User: The target is a short chain dehydrogenase from Actinomycetota.
Target sequence: MNLSVAPKEIPGHGLLDGKVVVVTAAAGTGIGSATARRALAEGADVVISDHHERRLGETAAELAALGLGRVESVLCDVTSSVQVDALIDSTTARMDRLDVLVNNAGLGGQTPVADMTDDEWDRVLDVSLTSVFRATRAALRYFRDARTAE
Starting minibinder: VKIVHIVAEDEDGEESFMVIIFNDDELTDEEALKIAKELTVPGDYKFRFEPISSGSLASVLASVSSSILKSLIN

A model of the two together, with the target as the first chain:
Amino acid sequence: MNLSVAPKEIPGHGLLDGKVVVVTAAAGTGIGSATARRALAEGADVVISDHHERRLGETAAELAALGLGRVESVLCDVTSSVQVDALIDSTTARMDRLDVLVNNAGLGGQTPVADMTDDEWDRVLDVSLTSVFRATRAALRYFRDARTAE
Amino acid sequence: VKIVHIVAEDEDGEESFMVIIFNDDELTDEEALKIAKELTVPGDYKFRFEPISSGSLASVLASVSSSILKSLIN
């Protein structure tokens, strides 16, 4: 059995040097945390977010241990407009900018359409579609406001 | 802004995977795709990358909606 030591990170090409990247739903060993790792490897400072507080904290510590860019974490339920707005506000307050938003929150469930309830359908849309709207709206407002302040 | 929608495909179908928003009006689609590809770690998935050239929220939502519907049908 191989040790659970994280593999050596593949060196980046500096594609994100000096940039700030936010990744939603990034707690755990899944795709969001891997994306955050790649952003760090490309020279970025990263804010990860998730609604799962314990896993988010563990993931932030693991990413920080890589010794790359800065890592911050913000608790955020992407189905809440208030929390999504706060994620963007906290990111820009702590990091002074936001350059890239990665909407990684995705749907769960494999219910066939014929068996899907209206509530399940609404949940799929809320997590997979409306969350993208909420986060994108918050980021675009910041991008607009930052341009007019300069 | 530049927007890239990433769709994960496997033997069972496809699903919306990520939507990346770049605050850089001077990025080309090719440059945005290169960054998006570097941010996406291959695994059991094959990824398709869709640049959303208009940068409009409506285009983003349409692209994601299409992927959601495709995932539910397959």
The structures described here, like every gain, loss and neutral effect, are computed rather than measured.

The binder's loop residue Leu72 rests on target Trp121. True or false: p.Leu72Ile would boost predicted affinity.

Advisor: False; predicted affinity stays level, and the starting design remains the running best. Isoleucine keeps the Trp121 contact and adds target Met116, apparently an even trade between similar hydrophobic side chains.

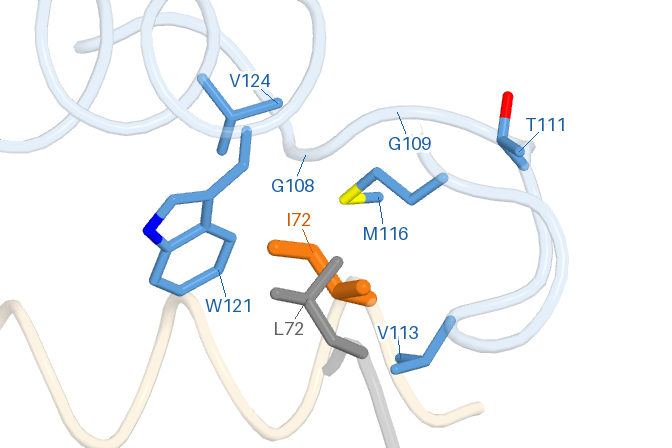
The p.Leu72Ile site near target Met116 and Trp121, with the old side chain gray, the new one orange and target residues blue. Dashes in these pictures mark polar contacts in a single prediction; the description keeps to bonds found in a majority of the models.

User: Binder Lys34, in the first helix, touches target Leu15, and loop residue Tyr45 touches target Ile31. Is p.Lys34Tyr + p.Tyr45Ile predicted to bind better, worse or the same?

Advisor: Worse, by prediction. Both new residues keep those partners, but binder Met18, Ile35 and Val41 lose contacts. The packing may shift, though neither edit can be singled out.

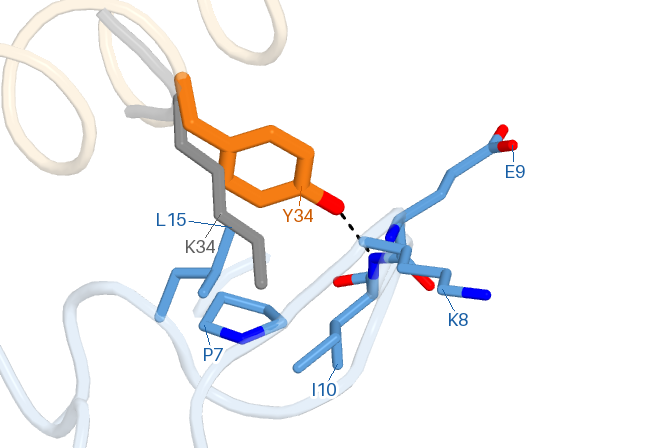
The p.Lys34Tyr site near target Ile10 and Leu15.

User: Does p.Leu72Gly, removing the side chain that lies on target Trp121, weaken or strengthen modelled binding?

Advisor: Neither; modelled binding is steady. Glycine loses Trp121 but forms a backbone hydrogen bond with target Val113, which may compensate. A large side chain seems optional here.

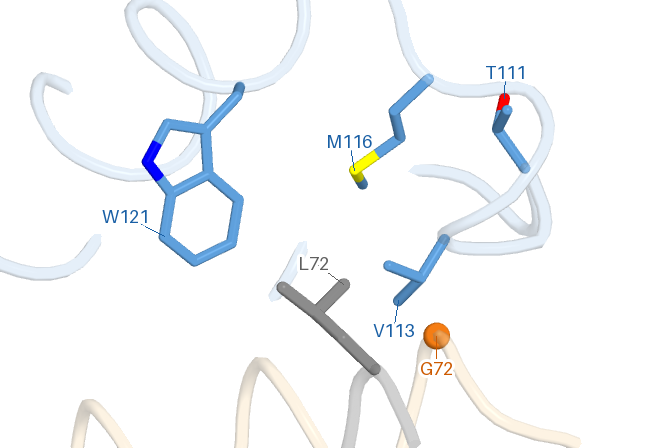
The p.Leu72Gly site near target Val113 and Trp121.

User: Binder Ile21, in the second strand, pairs with target Leu101 and touches Thr136. Helical Glu38 touches target Leu15 and forms a salt bridge with Arg38, near the like-charged Glu42. True or false: p.Ile21Leu + p.Glu38Pro would raise predicted affinity.

Advisor: False; predicted affinity falls. Leu21 keeps its contacts and adds target Leu140, while Pro38 only grazes the target. The lost salt bridge and proline's tendency to disrupt helices are plausible causes, but the edits are not separated.

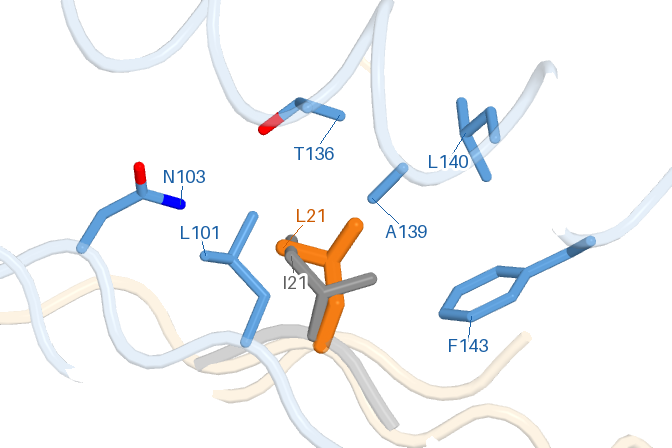
The p.Ile21Leu site near target Leu101, Thr136 and Leu140.

User: Binder Leu39, in the first helix, nestles against target Leu16, Arg38 and Ala39, and Leu72 against Trp121. Is p.Leu39Gln + p.Leu72Ile expected to bind better, worse or the same?

Advisor: Worse, in the prediction. Gln39 touches only target Thr35, while Ile72 again adds Met116. Since p.Leu72Ile alone is neutral, the likely cause is polar glutamine in a largely hydrophobic site.

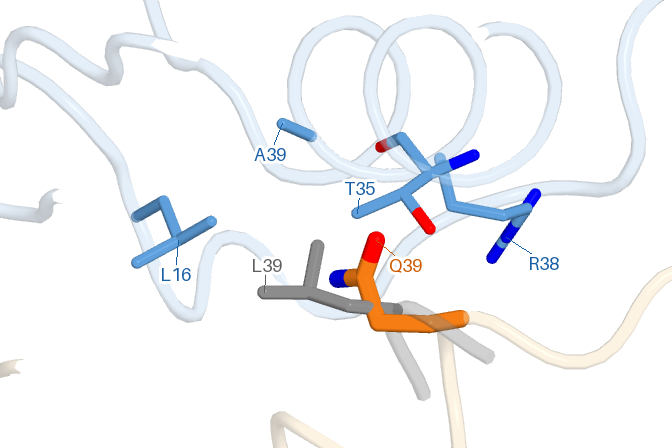
The p.Leu39Gln site near target Leu16, Thr35, Arg38 and Ala39.

User: Binder Val1 touches target Leu140 and Phe143, and Leu57, in the second helix, touches target Phe133 and Thr136. Does p.Val1Gln + p.Leu57Phe weaken or strengthen predicted binding?

Advisor: Neither; the prediction barely moves. Gln1 keeps both partners. Phe57 adds target Val132, but binder Leu61 loses Phe133, so the extra bulk may simply redistribute packing.

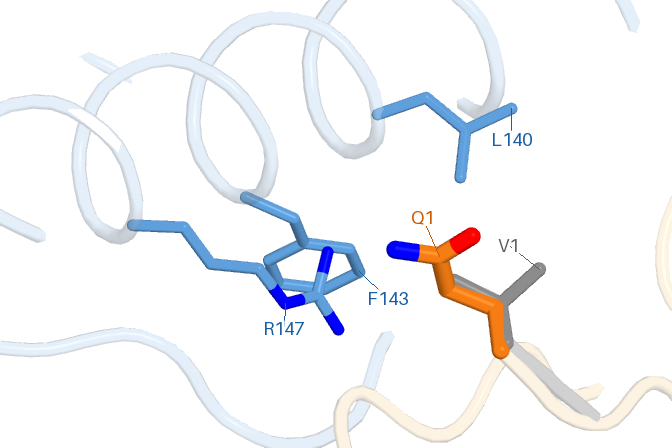
The p.Val1Gln site near target Leu140 and Phe143.

User: Take binder Leu39, on target Leu16, Arg38 and Ala39, together with Leu57, on Phe133 and Thr136. True or false: p.Leu39Asn + p.Leu57Ser would boost computed affinity.

Advisor: False; computed affinity drops. Asn39 hydrogen-bonds to the target's Ala39 backbone but loses Leu16, Ser57 makes no lasting contact, and binder Glu38 loses its salt bridge. A polar residue at 39 is again a suspect, though this pair cannot settle it.

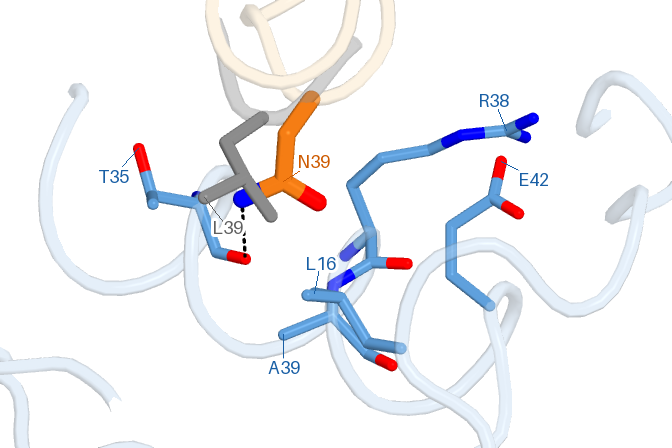
The p.Leu39Asn site near target Leu16, Arg38 and Ala39.

User: Binder Met18, in the second strand, touches target Thr35, Val102 and Asn104. Loop residue Asn23 hydrogen-bonds to target Asp99 and Arg147. Is p.Met18Leu + p.Asn23Asp predicted to bind better, worse or the same?

Advisor: About the same, by prediction. Leu18 trades Thr35 and Val102 for target Ile31, while Asp23 forms a salt bridge with Arg147. A loss and a gain could be cancelling.

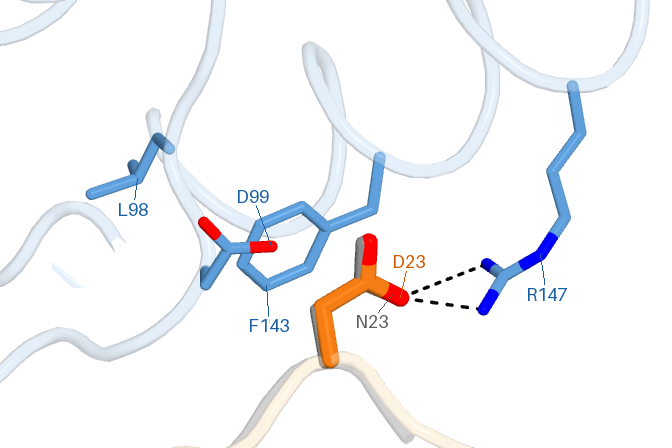
The p.Asn23Asp site near target Asp99, Phe143 and Arg147.

User: Does p.Leu57Ser alone, replacing the leucine on target Phe133 and Thr136, weaken or strengthen modelled binding?

Advisor: Neither; modelled binding holds, although serine makes no lasting contact. This leucine seems dispensable, which points to Asn39 as the liability in the earlier pair.

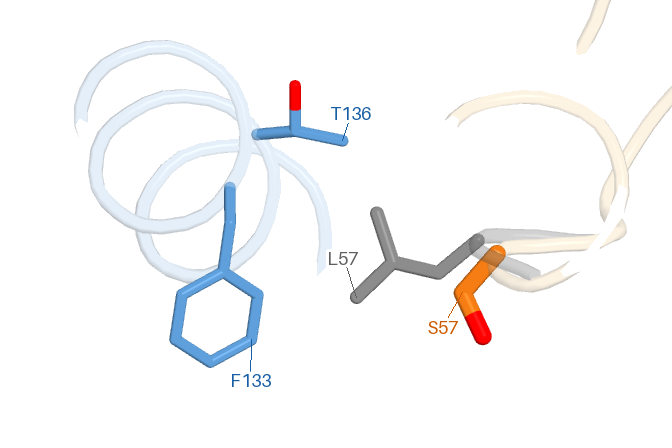
The p.Leu57Ser site near target Phe133 and Thr136.

User: Binder Ile21 touches target Leu101 and Thr136, and Val41, in the loop after the first helix, touches target Arg38. True or false: p.Ile21Val + p.Val41Pro would increase predicted affinity.

Advisor: True, predicted affinity rises, and this variant becomes the running best. Val21 keeps the strand pairing and packing, while Pro41 settles onto target Ile31 and Ala34. Its rigid ring may hold the loop against that hydrophobic patch, though the edits share the credit.

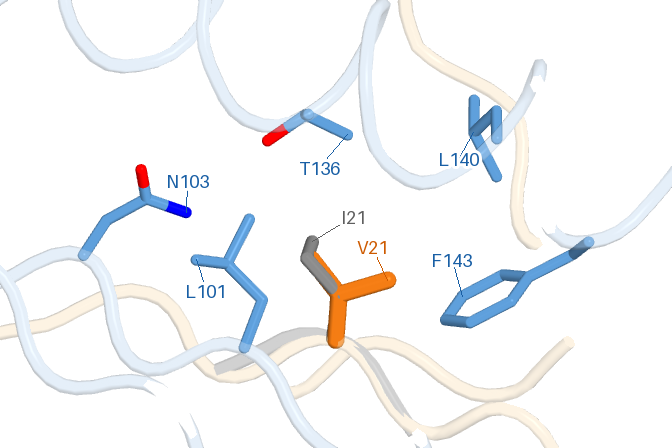
The p.Ile21Val site near target Leu101 and Thr136.

User: Binder Ser54, in a loop, has no lasting contact, and Val64, in the second helix, touches target Leu129. Is p.Ser54Glu + p.Val64Ala expected to bind better, worse or the same as the new running best?

Advisor: Worse, in the prediction. Glu54 reaches target Leu140, while Ala64 and binder Ile68 both lose Leu129. Thinner packing or a charge beside a hydrophobic residue could be responsible.

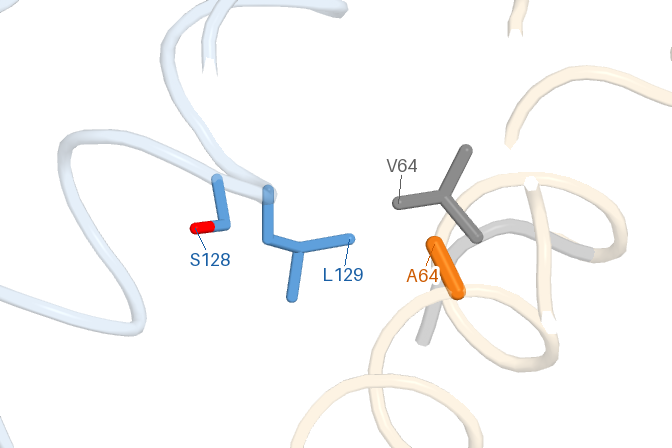
The p.Val64Ala site near target Ser128 and Leu129.

User: Binder Ser59, in the second helix, stays clear of the target. Does p.Ser59Lys weaken or strengthen predicted binding?

Advisor: It weakens predicted binding. Lysine also stays clear, so the contacts offer no explanation.

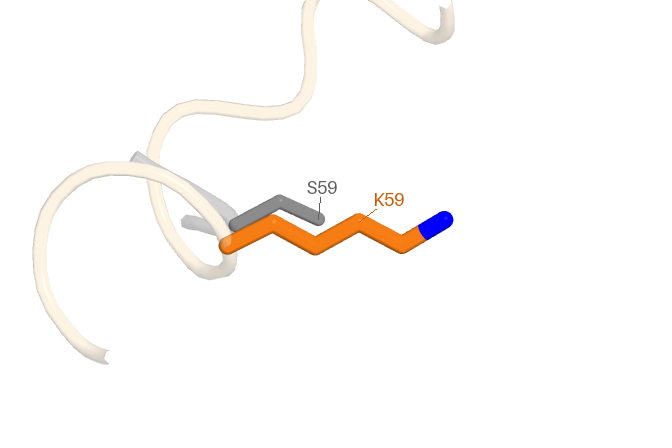
The p.Ser59Lys site, with no target residue close enough to draw.

User: Binder Pro41 sits on target Ile31 and Ala34. True or false: p.Pro41Lys would boost modelled affinity.

Advisor: False; modelled affinity falls sharply. Lysine leaves that patch and only brushes target Arg38. A flexible, positive side chain probably suits neither the hydrophobic surface nor the nearby arginine.

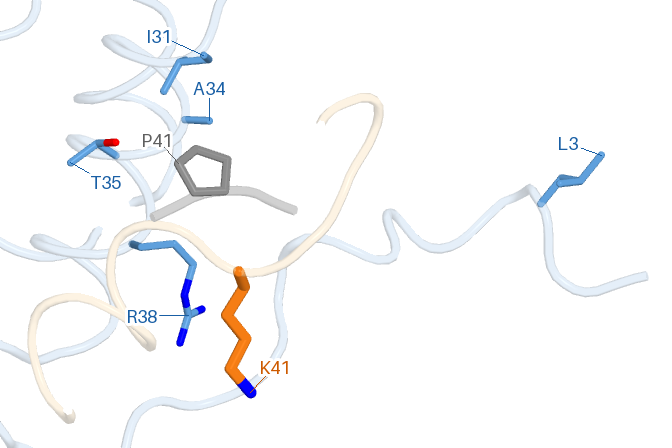
The p.Pro41Lys site near target Ile31, Ala34 and Arg38.

User: Binder Asp44, in the same loop, has no lasting contact. Is p.Asp44Ser predicted to bind better, worse or the same?

Advisor: The same, by prediction. Serine makes none either, so this charge appears unimportant.

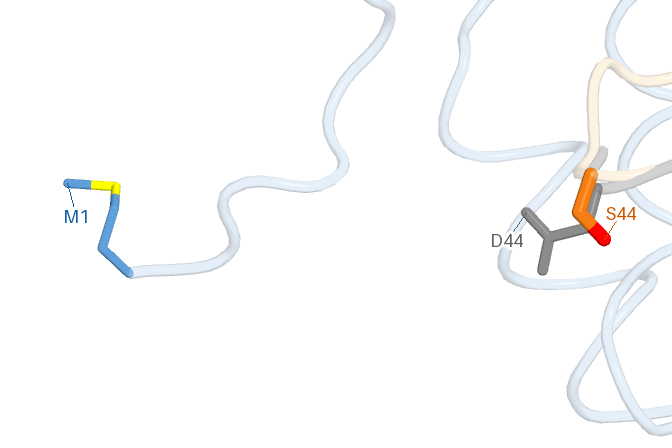
The p.Asp44Ser site near target Met1.

User: Binder Met18 now touches target Val102 and Asn104. Does p.Met18Phe weaken or strengthen computed binding?

Advisor: It greatly weakens computed binding. Phenylalanine adds target Ile31 and Thr35, but neighboring binder Val19 loses its packing on Asn103. The rigid ring may crowd the paired strands where flexible methionine fits.

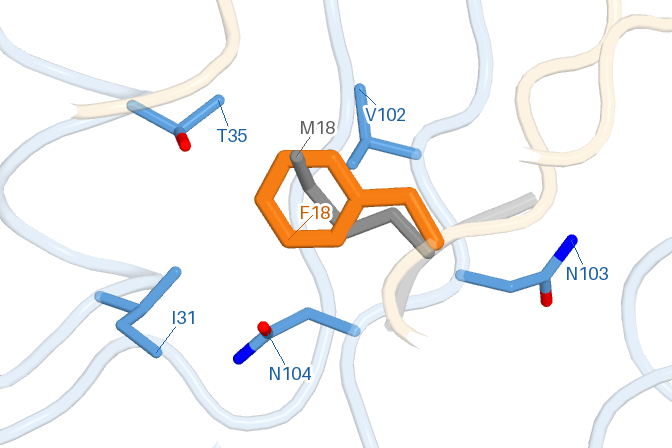
The p.Met18Phe site near target Ile31, Thr35, Val102 and Asn104.

User: Neither binder Ser54 nor Ser71, at the end of the second helix, holds a contact. True or false: p.Ser54Glu + p.Ser71Asn would raise predicted affinity.

Advisor: False; predicted affinity declines. Glu54 grazes target Leu140, and Asn71 grazes Gly109. Both variants with Glu54 fare worse, which casts suspicion on it without isolating it.

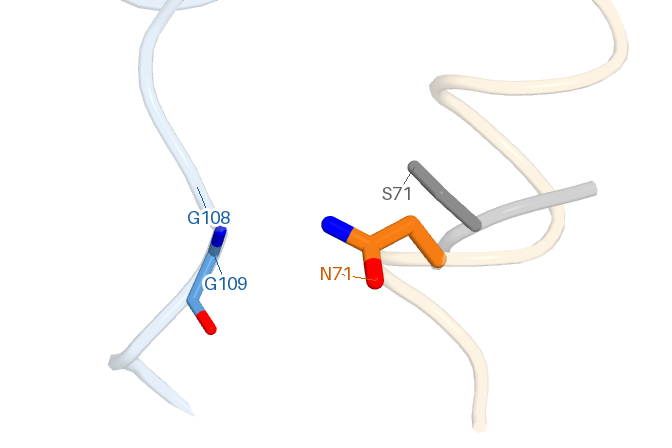
The p.Ser71Asn site near target Gly108 and Gly109.

User: Binder Ile52, in the third strand, has no lasting target contact. Is p.Ile52Tyr expected to bind better, worse or the same?

Advisor: Better, in the prediction, and it becomes the running best. Tyrosine holds no contact itself, but binder Leu61 gains target Val132 and Leu69 gains Trp121, while Leu57 loses Phe133. It may act indirectly by repositioning the second helix.

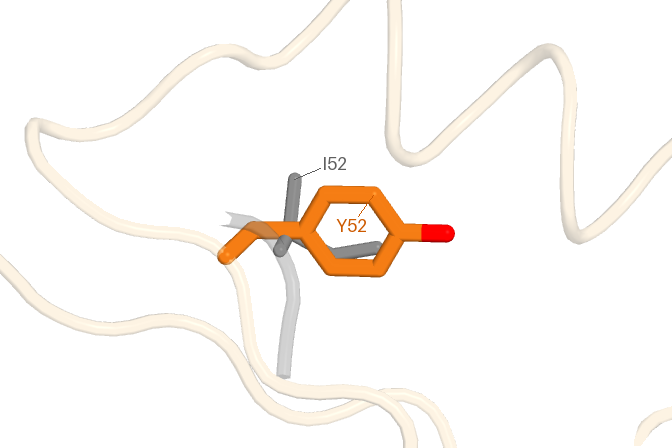
The p.Ile52Tyr site, with no target residue close enough to draw.

User: Binder Ser65, midway along that helix, skims target Leu129. Does p.Ser65Pro weaken or strengthen modelled binding?

Advisor: It weakens modelled binding severely. Proline sits more firmly on Leu129, but binder Phe17, Leu39 and Leu57 lose contacts. Lacking a backbone amide hydrogen, it probably bends the helix and disturbs the wider interface.

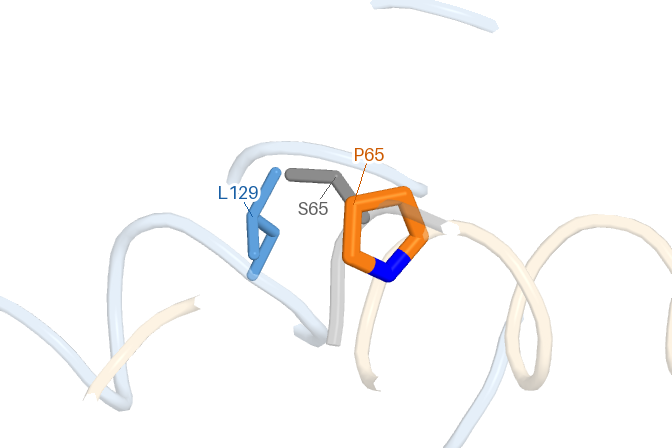
The p.Ser65Pro site near target Leu129.

User: In the running best, binder Met18 touches target Val102. True or false: p.Met18Leu alone would boost predicted affinity.

Advisor: False; predicted affinity drops steeply. Leucine swaps Val102 for target Ile31, and binder Phe17 loses Ile31. Branched leucine may fit poorly here. Its earlier neutral result could reflect compensation by Asp23 or the different background.

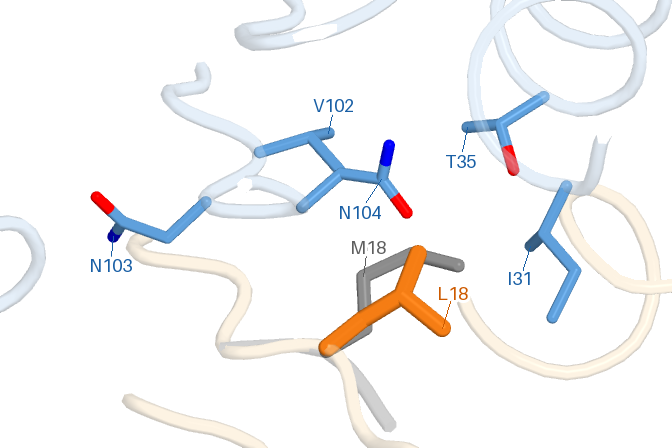
The p.Met18Leu site near target Ile31 and Val102.

User: Which design is best overall, and what does this target want?

Advisor: The best carries p.Ile21Val + p.Val41Pro + p.Ile52Tyr. It is predicted to bind far better than the start, with a confidently modelled interface.
Final sequence: VKIVHIVAEDEDGEESFMVIVFNDDELTDEEALKIAKELTPPGDYKFRFEPYSSGSLASVLASVSSSILKSLIN

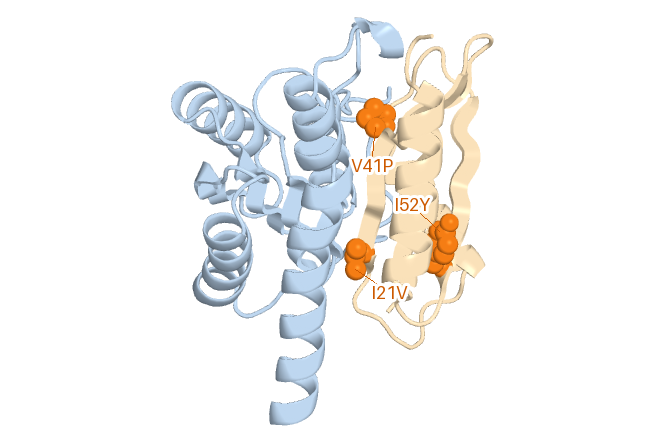
The final complex, with the target pale blue, the binder pale orange and side chains that differ from the start as orange spheres.

The predictions favor a binder strand that extends the target's sheet, with Val19, Val21 and Asn23 making backbone hydrogen bonds to target Asn103, Leu101 and Asp99. On that strand they prefer flexible methionine at 18, against target Val102. Beside it, they favor hydrophobic Leu39 near target Leu16 and compact Pro41 on target Ile31 and Ala34, with Glu38 bridging to target Arg38.

The binder's second helix lays hydrophobic Leu61, Val64, Ile68 and Leu69 over the target surface around Trp121, Leu129 and Phe133, perhaps helped indirectly by Tyr52. Binder positions 44, 57 and 72 appear tolerant.

The predictions disfavor phenylalanine or leucine alone at 18, polar amides at 39, lysine at 41 or 59, proline within the helices and possibly glutamate at 54.